The starting design is a 118-residue nanobody that sits against a largely helical surface of the self-protective colicin-like immunity protein from Lachnospiraceae.

Target sequence: MYYDELVQLIEKVLNGDFEKKVLEQYMEETFDFEKIYDSDDELLTDVFFTLKHYLSGEEEVNKKEWLYLKKCLLGRCGYSMEEKMRVITE

Starting nanobody: EVQLVESGGGLVQPGGSLTLSCAASGSIASYFFNAWYRQAPGKKRELVAGIFRGGFTYYADSVKGRFTISRDNAKNSVYLQMNSLRAEDTAVYYCAVFGFTSPNYDHWGQGTLVTVSS

Modelled complex:
Amino acid sequence: MYYDELVQLIEKVLNGDFEKKVLEQYMEETFDFEKIYDSDDELLTDVFFTLKHYLSGEEEVNKKEWLYLKKCLLGRCGYSMEEKMRVITE
Amino acid sequence: EVQLVESGGGLVQPGGSLTLSCAASGSIASYFFNAWYRQAPGKKRELVAGIFRGGFTYYADSVKGRFTISRDNAKNSVYLQMNSLRAEDTAVYYCAVFGFTSPNYDHWGQGTLVTVSS
Repeated sequence: MYYDELVQLIEKVLNGDFEKKVLEQYMEETFDFEKIYDSDDELLTDVFFTLKHYLSGEEEVNKKEWLYLKKCLLGRCGYSMEEKMRVITE
Repeated sequence: EVQLVESGGGLVQPGGSLTLSCAASGSIASYFFNAWYRQAPGKKRELVAGIFRGGFTYYADSVKGRFTISRDNAKNSVYLQMNSLRAEDTAVYYCAVFGFTSPNYDHWGQGTLVTVSS
């Protein structure tokens, strides 16, 4: 499962010390795309593609979303799209 | 915990060359990205060059063709060859390694000063 790697990616995004291209390269080297596509893990899929789209410049992501996703990855809350949308729009 | 010590900084004339070295107290092969950053007075720290665990290299546009990063895993060392130096390359240069899983987190050296002046 890629949870520790994804938490660290979010941390590096929030800190702002890394070029997006460097983090994209890390994702290319670390994650097996096919395993993620074939997973039934909605949290894994949401975090992975949110990071991928953010780092490529296709998507803006606010801090509330990063913090929610990180909290879920750490096991501090349950994941659902409904709860995510509620947290992000508050 | 790995410790990083930079060396090789100094005063050099424009057009000159310097080699920076970064010696690690332990293995750096497990870190996904080994890099040199620099910070000039009044500016944000910026990535200059990096080498990924798999050997792929990255260079900032401002240094492409002039700077070369290399790594010697047997010596736990990373090097930055700087050629055709310019006044705008004046900065404190930092070696760093970056990890994504315990215990291999990010570590930074103390910095070494490079001054390019005639």

Phenylalanines dominate the binder's side of the interface. In CDR1, F32 lies against target V22 and Y26, and F33 against target V22. In CDR2, F52 covers target V22 and Q25, while F56 meets target Q25. In CDR3, F98 rests on target F18, F100 nestles among target Q8, L9, K12 and Y26, T101 touches target E5, and D106 forms a salt bridge with target K12.

Every structure and outcome here is predicted, and none comes from a measurement. Each candidate is made from, and compared with, the incumbent, the best design so far. Numbering runs sequentially along each chain, and residues belong to the binder unless marked as the target's.

## Candidate 1: Positions 100 and 101

F100->I + T101->Y alters the ring lying among target Q8, L9, K12 and Y26 and the threonine beside target E5. Predicted affinity is lower, and the starting design stays. The candidate cannot be placed reliably on the target. A branched isoleucine may fill the ring's space poorly, but the bulky tyrosine could equally be responsible.

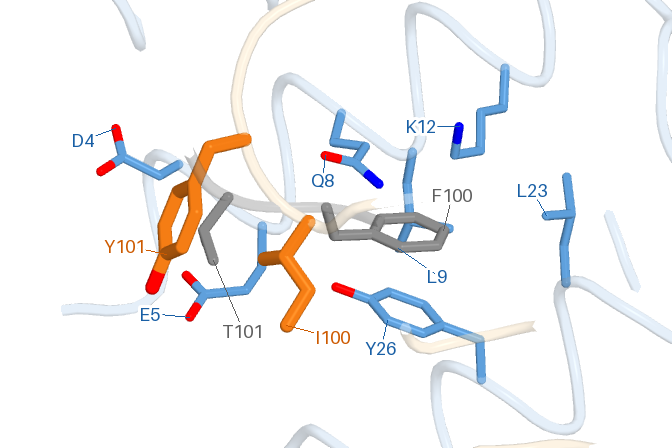
F100->I + T101->Y near target E5, Q8, L9, K12 and Y26, with old side chains gray, new ones orange and target residues blue. The close-ups each come from a single predicted structure, whose polar contacts are dashed; the text counts only contacts that most of the models share.

## Candidate 2: Positions 33 and 52

F33->R + F52->L replaces rings that both touch target V22, with F52 also reaching target Q25. The candidate comes out behind in the prediction. Its binding mode is uncertain, though a charged arginine and a smaller leucine plausibly make a poorer cover for a nonpolar valine.

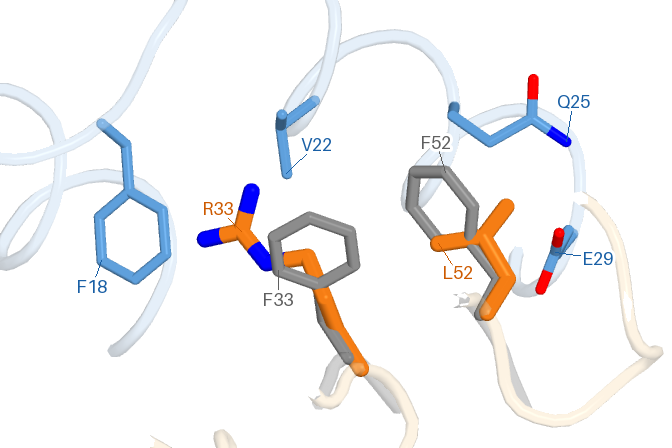
F33->R + F52->L, laid onto the incumbent's pose, with target F18, V22, Q25 and E29.

## Candidate 3: Positions 58 and 100

Y58->E + F100->V changes a tyrosine that grazes target E19 and K21, and the ring among target Q8, L9, K12 and Y26. Predicted affinity is about the same, so the incumbent stays. E58 lies against target K21 and forms a salt bridge with it. V100 touches target E5, Q8 and Y26 but no longer target L9 or K12. The new ion pair may offset the loss of nonpolar contact.

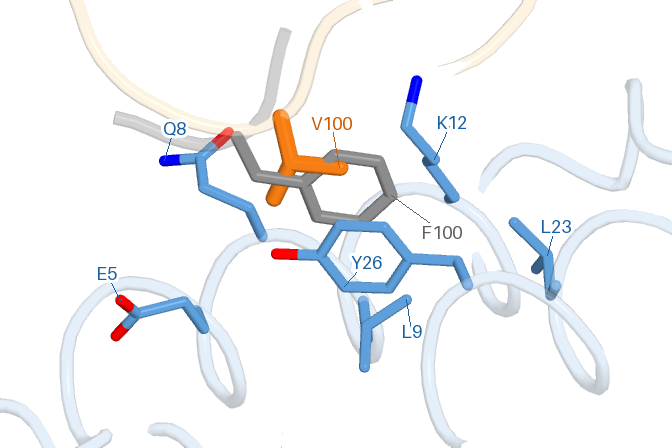
F100->V among target E5, Q8, L9, K12, L23 and Y26.

## Candidate 4: Positions 98 and 100

F98->L + F100->M exchanges the ring on target F18 and the ring among target Q8, L9, K12 and Y26. The pair is expected to enhance affinity, and this candidate becomes the incumbent. M100 keeps the old ring's partners, as a flexible, nonpolar chain readily can. L98 makes no lasting contact, while framework R45 gains a salt bridge with target D17. Less bulk at 98 may let the framework approach, although neither substitution is tested alone.

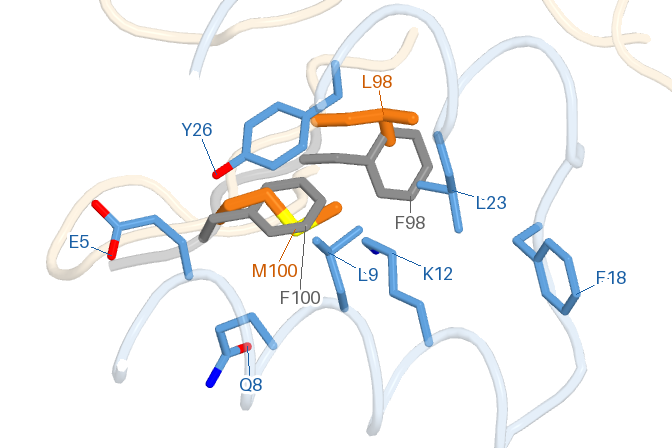
F98->L + F100->M with target Q8, L9, K12, F18 and Y26.

## Candidate 5: Positions 32 and 100

F32->K + M100->L replaces the ring on target V22 and Y26 and the methionine among target Q8, L9, K12 and Y26. The candidate is predicted to bind far worse. No dependable pose emerges. Lysine may be costly to bury against valine and tyrosine, and leucine may also fit less well than methionine.

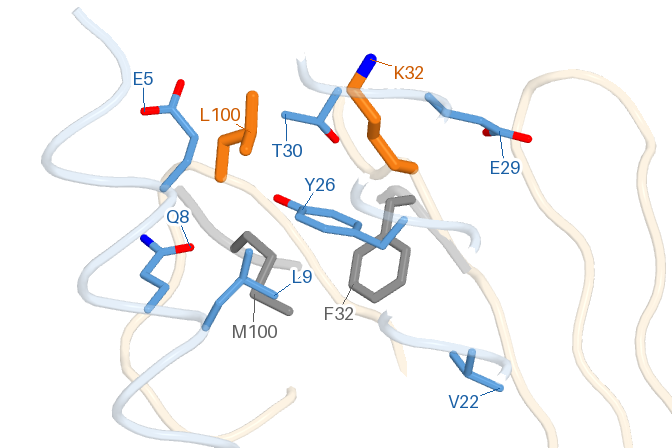
F32->K + M100->L beside target Q8, L9, V22, Y26 and E29.

## Candidate 6: Positions 52 and 56

In the incumbent, F52 touches target V22, Q25 and E29, and F56 touches target Q25. With F52->Y + F56->S, predicted affinity is much lower. The complex is too uncertain for contacts to be read. Both substitutions add polarity and serine removes a ring, which together may weaken CDR2's hold on the helix.

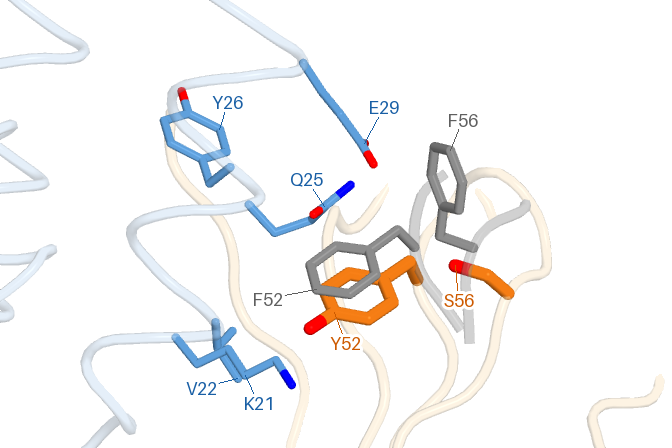
F52->Y + F56->S with target K21, V22, Q25, Y26 and E29.

## Candidate 7: Positions 56 and 101

F56->R + T101->H changes the residues resting on target Q25 and E5, respectively. The result is expected to be a weaker binder. R56 still meets target Q25 and H101 still meets target E5, so the contacts do not explain the loss. The arginine gains no salt bridge with nearby target E29.

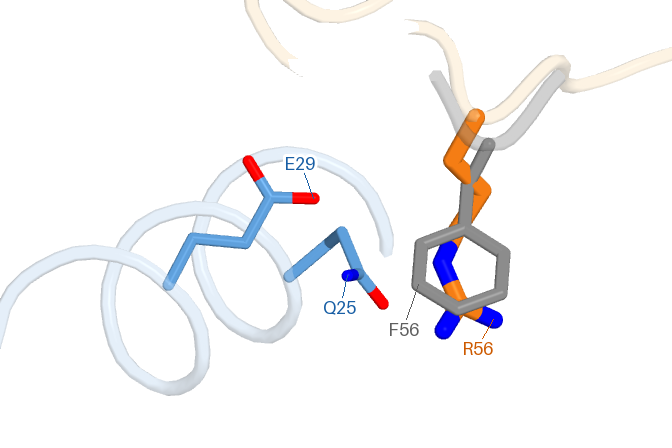
F56->R beside target Q25 and E29.

## Candidate 8: Positions 33 and 58

F33->V + Y58->W shrinks a side chain on target V22 and enlarges one that only brushes target K21. This candidate comes out far behind in the prediction, with no trustworthy placement on the target. Valine may be too short to cover target V22, or tryptophan may crowd the edge of the interface.

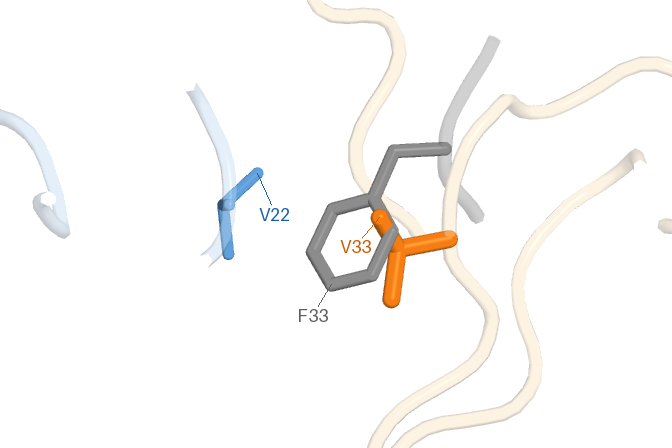
F33->V next to target V22.

## Candidate 9: Positions 54 and 101

G54->K + T101->R replaces a glycine whose backbone hydrogen-bonds to target E29, and the threonine on target E5. The pair is expected to reduce affinity. Yet K54 lies against target E29 and hydrogen-bonds to its backbone, and R101 forms a salt bridge with target E5. Such contacts may not repay the cost of ordering long side chains and stripping water from their charges.

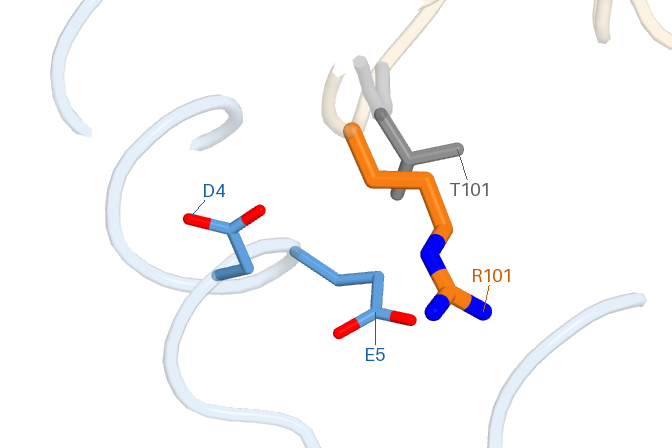
T101->R beside target D4 and E5.

## Candidate 10: Positions 30, 54 and 100

S30->R + G54->S + M100->F changes a serine with no regular partner, the glycine bonded to target E29, and the methionine among target Q8, L9, K12 and Y26. The candidate is predicted to bind worse. R30 stays unengaged, S54 hydrogen-bonds to target E29, and F100 meets target L9, K12, L23 and Y26. The S102 backbone gains a hydrogen bond to target D4, but F32 leaves target V22. That loss, or the loss of glycine's flexibility, may outweigh the gains.

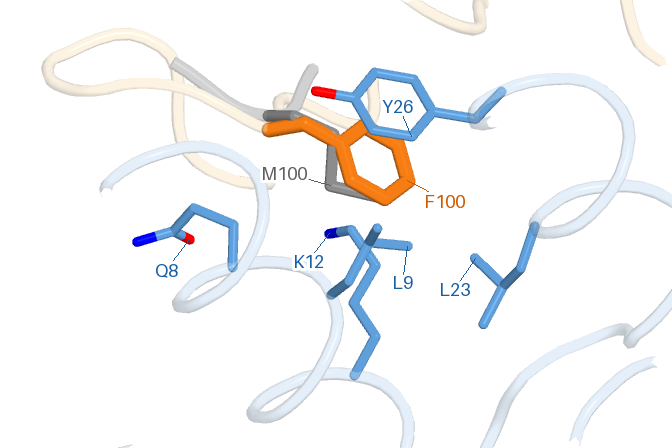
M100->F among target Q8, L9, K12, L23 and Y26.

## Candidate 11: Positions 32, 58 and 100

F32->Y + Y58->L + M100->F alters the ring on target V22 and Y26, the tyrosine skimming target K21, and the methionine among target Q8, L9, K12 and Y26. Predicted affinity is higher, and all three substitutions pass into the new incumbent.

The nanobody shifts on the target. Y32 lies against target Q25, Y26 and E29, hydrogen-bonding to target E29 and the backbone of target Y26. L58 rests on target K21, and F100 meets target L9, K12, L23 and Y26. Framework Y37 now touches target F18 and E19 and hydrogen-bonds to the latter. Tyrosine plausibly suits position 32 because it keeps the ring while adding a polar anchor, but the gain belongs to the whole set.

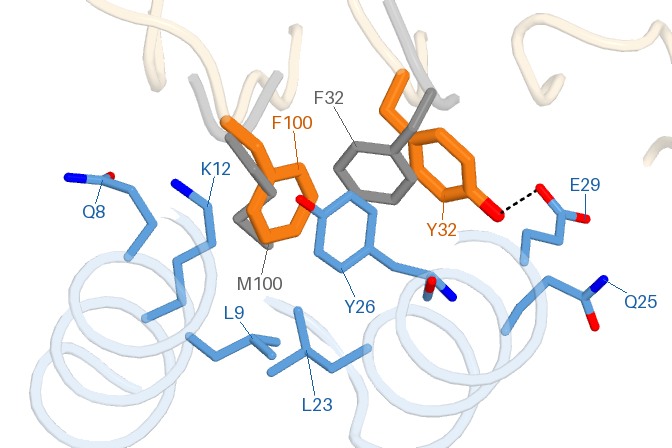
F32->Y + M100->F with target L9, K12, L23, Q25, Y26 and E29.

## Candidate 12: Positions 52 and 101

F52->Y + T101->S adds a hydroxyl to the ring on target V22 and Q25 and trims a threonine that now lacks a consistent partner. The candidate comes out behind in the prediction. Y52 keeps the same neighbours, S101 grazes target E5, and F100 gains target Q8, while Y37 no longer lies snugly against target E19. The added hydroxyl finds no hydrogen bond on the target and may disturb the fit.

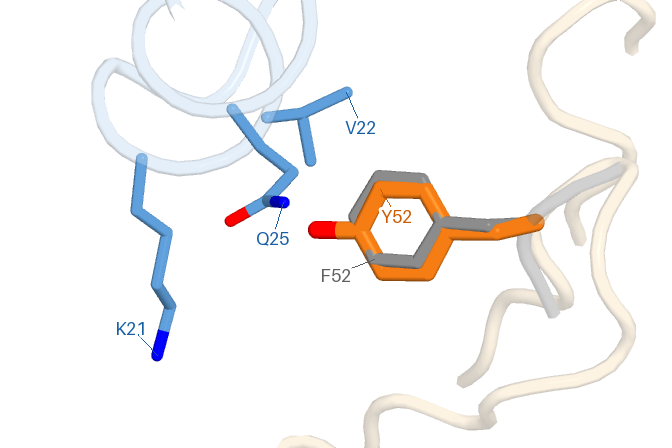
F52->Y beside target K21, V22 and Q25.

## Candidate 13: Positions 29 and 52

A29->S + F52->Y changes an alanine with no persistent contact and, again, the ring on target V22 and Q25. Predicted affinity is lower. S29 remains unengaged, Y52 keeps its partners, and T101 regains target E5, but Y37 loses both its hydrogen bond and its close fit to target E19. The recurring pattern suggests that the hydroxyl at 52 is unfavorable, though it is not tested alone.

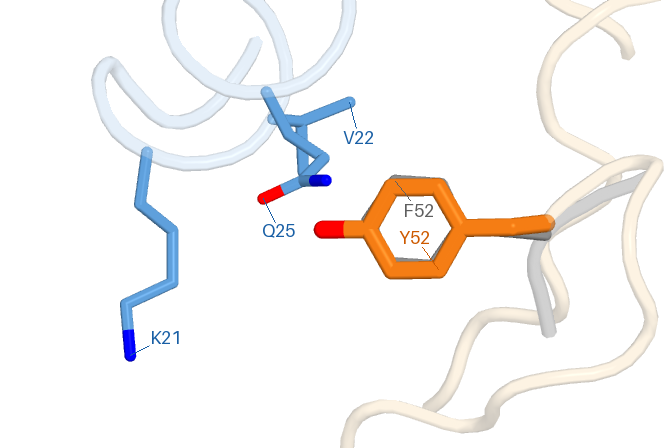
F52->Y in this candidate, with target K21, V22 and Q25.

## Candidate 14: Positions 96, 99 and 105

A96->M + G99->Q + Y105->Q replaces an alanine without a stable contact, a glycine whose backbone hydrogen-bonds to target K12, and a tyrosine on target Q8. The result is expected to be a much weaker binder. Neither M96 nor Q105 engages the target, and Q99 merely brushes target K12. N104 gains contact with that lysine, but Y37 loses its hold on target F18 and E19. A reshaped CDR3 may be unseating the framework.

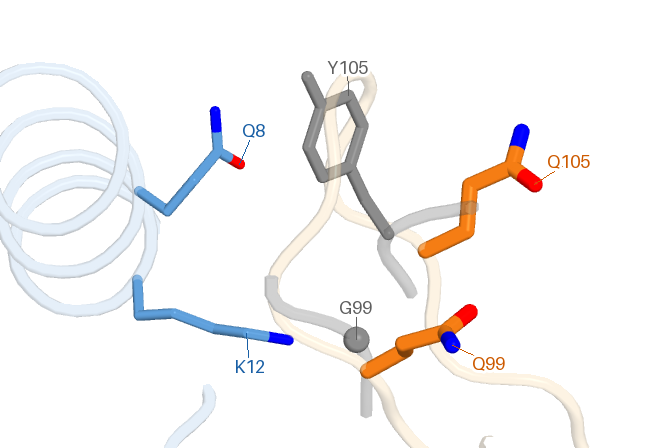
G99->Q + Y105->Q near target Q8 and K12.

## Candidate 15: Positions 32 and 105

Y32->W + Y105->H exchanges the hydrogen-bonded tyrosine among target Q25, Y26 and E29, and the tyrosine on target Q8. The pair is expected to reduce affinity sharply. W32 retains only target Y26, without the hydrogen bonds, and H105 finds no regular partner. F56 picks up target Q25 and T101 target E5, but Y37 loses target E19 and L98 loses target K12. Tryptophan probably cannot reproduce the hydroxyl's geometry, and the lost contact at 105 may add to the cost.

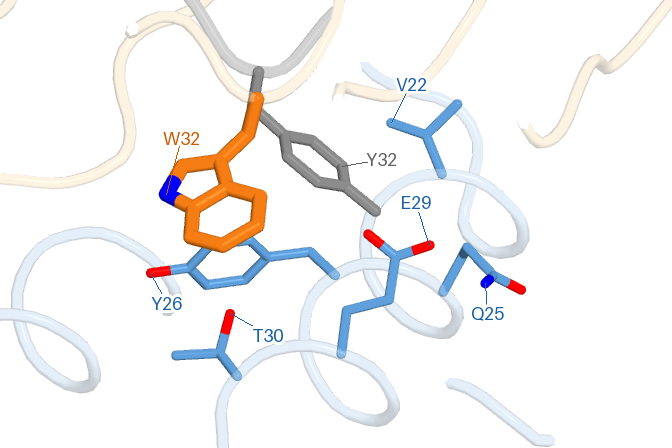
Y32->W with target V22, Q25, Y26, E29 and T30.

## Candidate 16: Positions 34 and 56

N34->L + F56->D changes residues that make no sustained contact with the target in the incumbent. The candidate is predicted to bind better and becomes the incumbent. L34 stays unengaged, while D56 hydrogen-bonds to target Q25 despite lying near the like charge of target E29. The bond may outweigh the repulsion, or leucine may support CDR1 from within; these explanations cannot be separated.

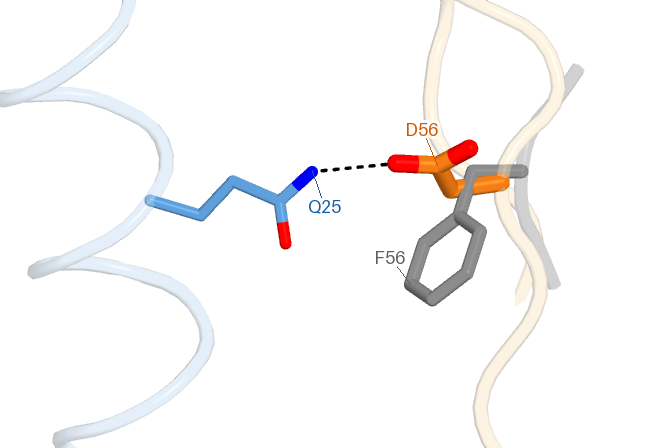
F56->D beside target Q25.

## What the target asks of a binder

Candidate 16 is the best design overall, with far higher predicted affinity than the start. It carries F32->Y + N34->L + F56->D + Y58->L + F98->L, with position 100 back at phenylalanine, and its interface is modelled with confidence.

Final nanobody: EVQLVESGGGLVQPGGSLTLSCAASGSIASYYFLAWYRQAPGKKRELVAGIFRGGDTLYADSVKGRFTISRDNAKNSVYLQMNSLRAEDTAVYYCAVLGFTSPNYDHWGQGTLVTVSS

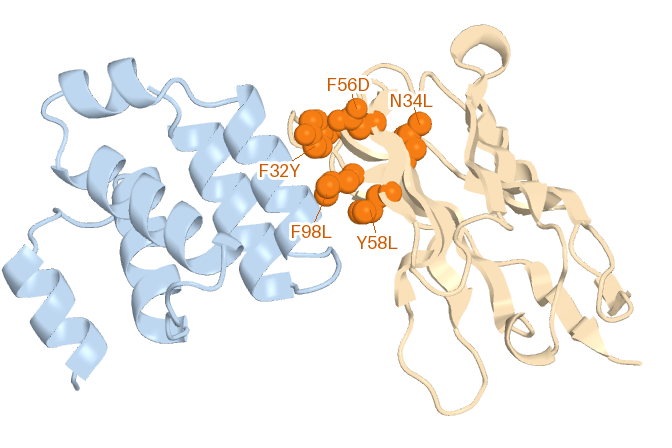
The whole final complex, with the target pale blue, the binder pale orange and side chains that differ from the start as orange spheres.

The predictions favor a nonpolar centre: F33 and F52 over target V22, L98 against target K12 and F18, and a large hydrophobic side chain at 100 against target L9, K12 and Y26. Phenylalanine and methionine both appear there in improved designs, and valine is tolerated alongside E58.

Around this centre they favor well-placed polar groups. Tyrosine at 32 hydrogen-bonds to target E29 and the backbone of target Q25 and Y26, aspartate at 56 bonds to target Q25, and the G99 backbone and D106 carboxylate hold target K12. L58 and Y105 cover target K21 and Q8, respectively. The framework takes part too: Y37 meets target F18 and E19, R45 pairs with target D17, L47 touches target E19, and W108 lies against target D17 and F18.

Because substitutions always come in groups, the cautions are inferences. The predictions disfavor positive charge at 32 or 33, a small residue at 33, tryptophan at 32, a hydroxyl at 52, and replacement of G54, G99 or Y105. Although the target is acidic, every candidate that adds lysine or arginine comes out behind in the prediction. What the predictions favor is close nonpolar cover of the helices, edged with hydrogen bonds, in a pose that keeps the framework engaged.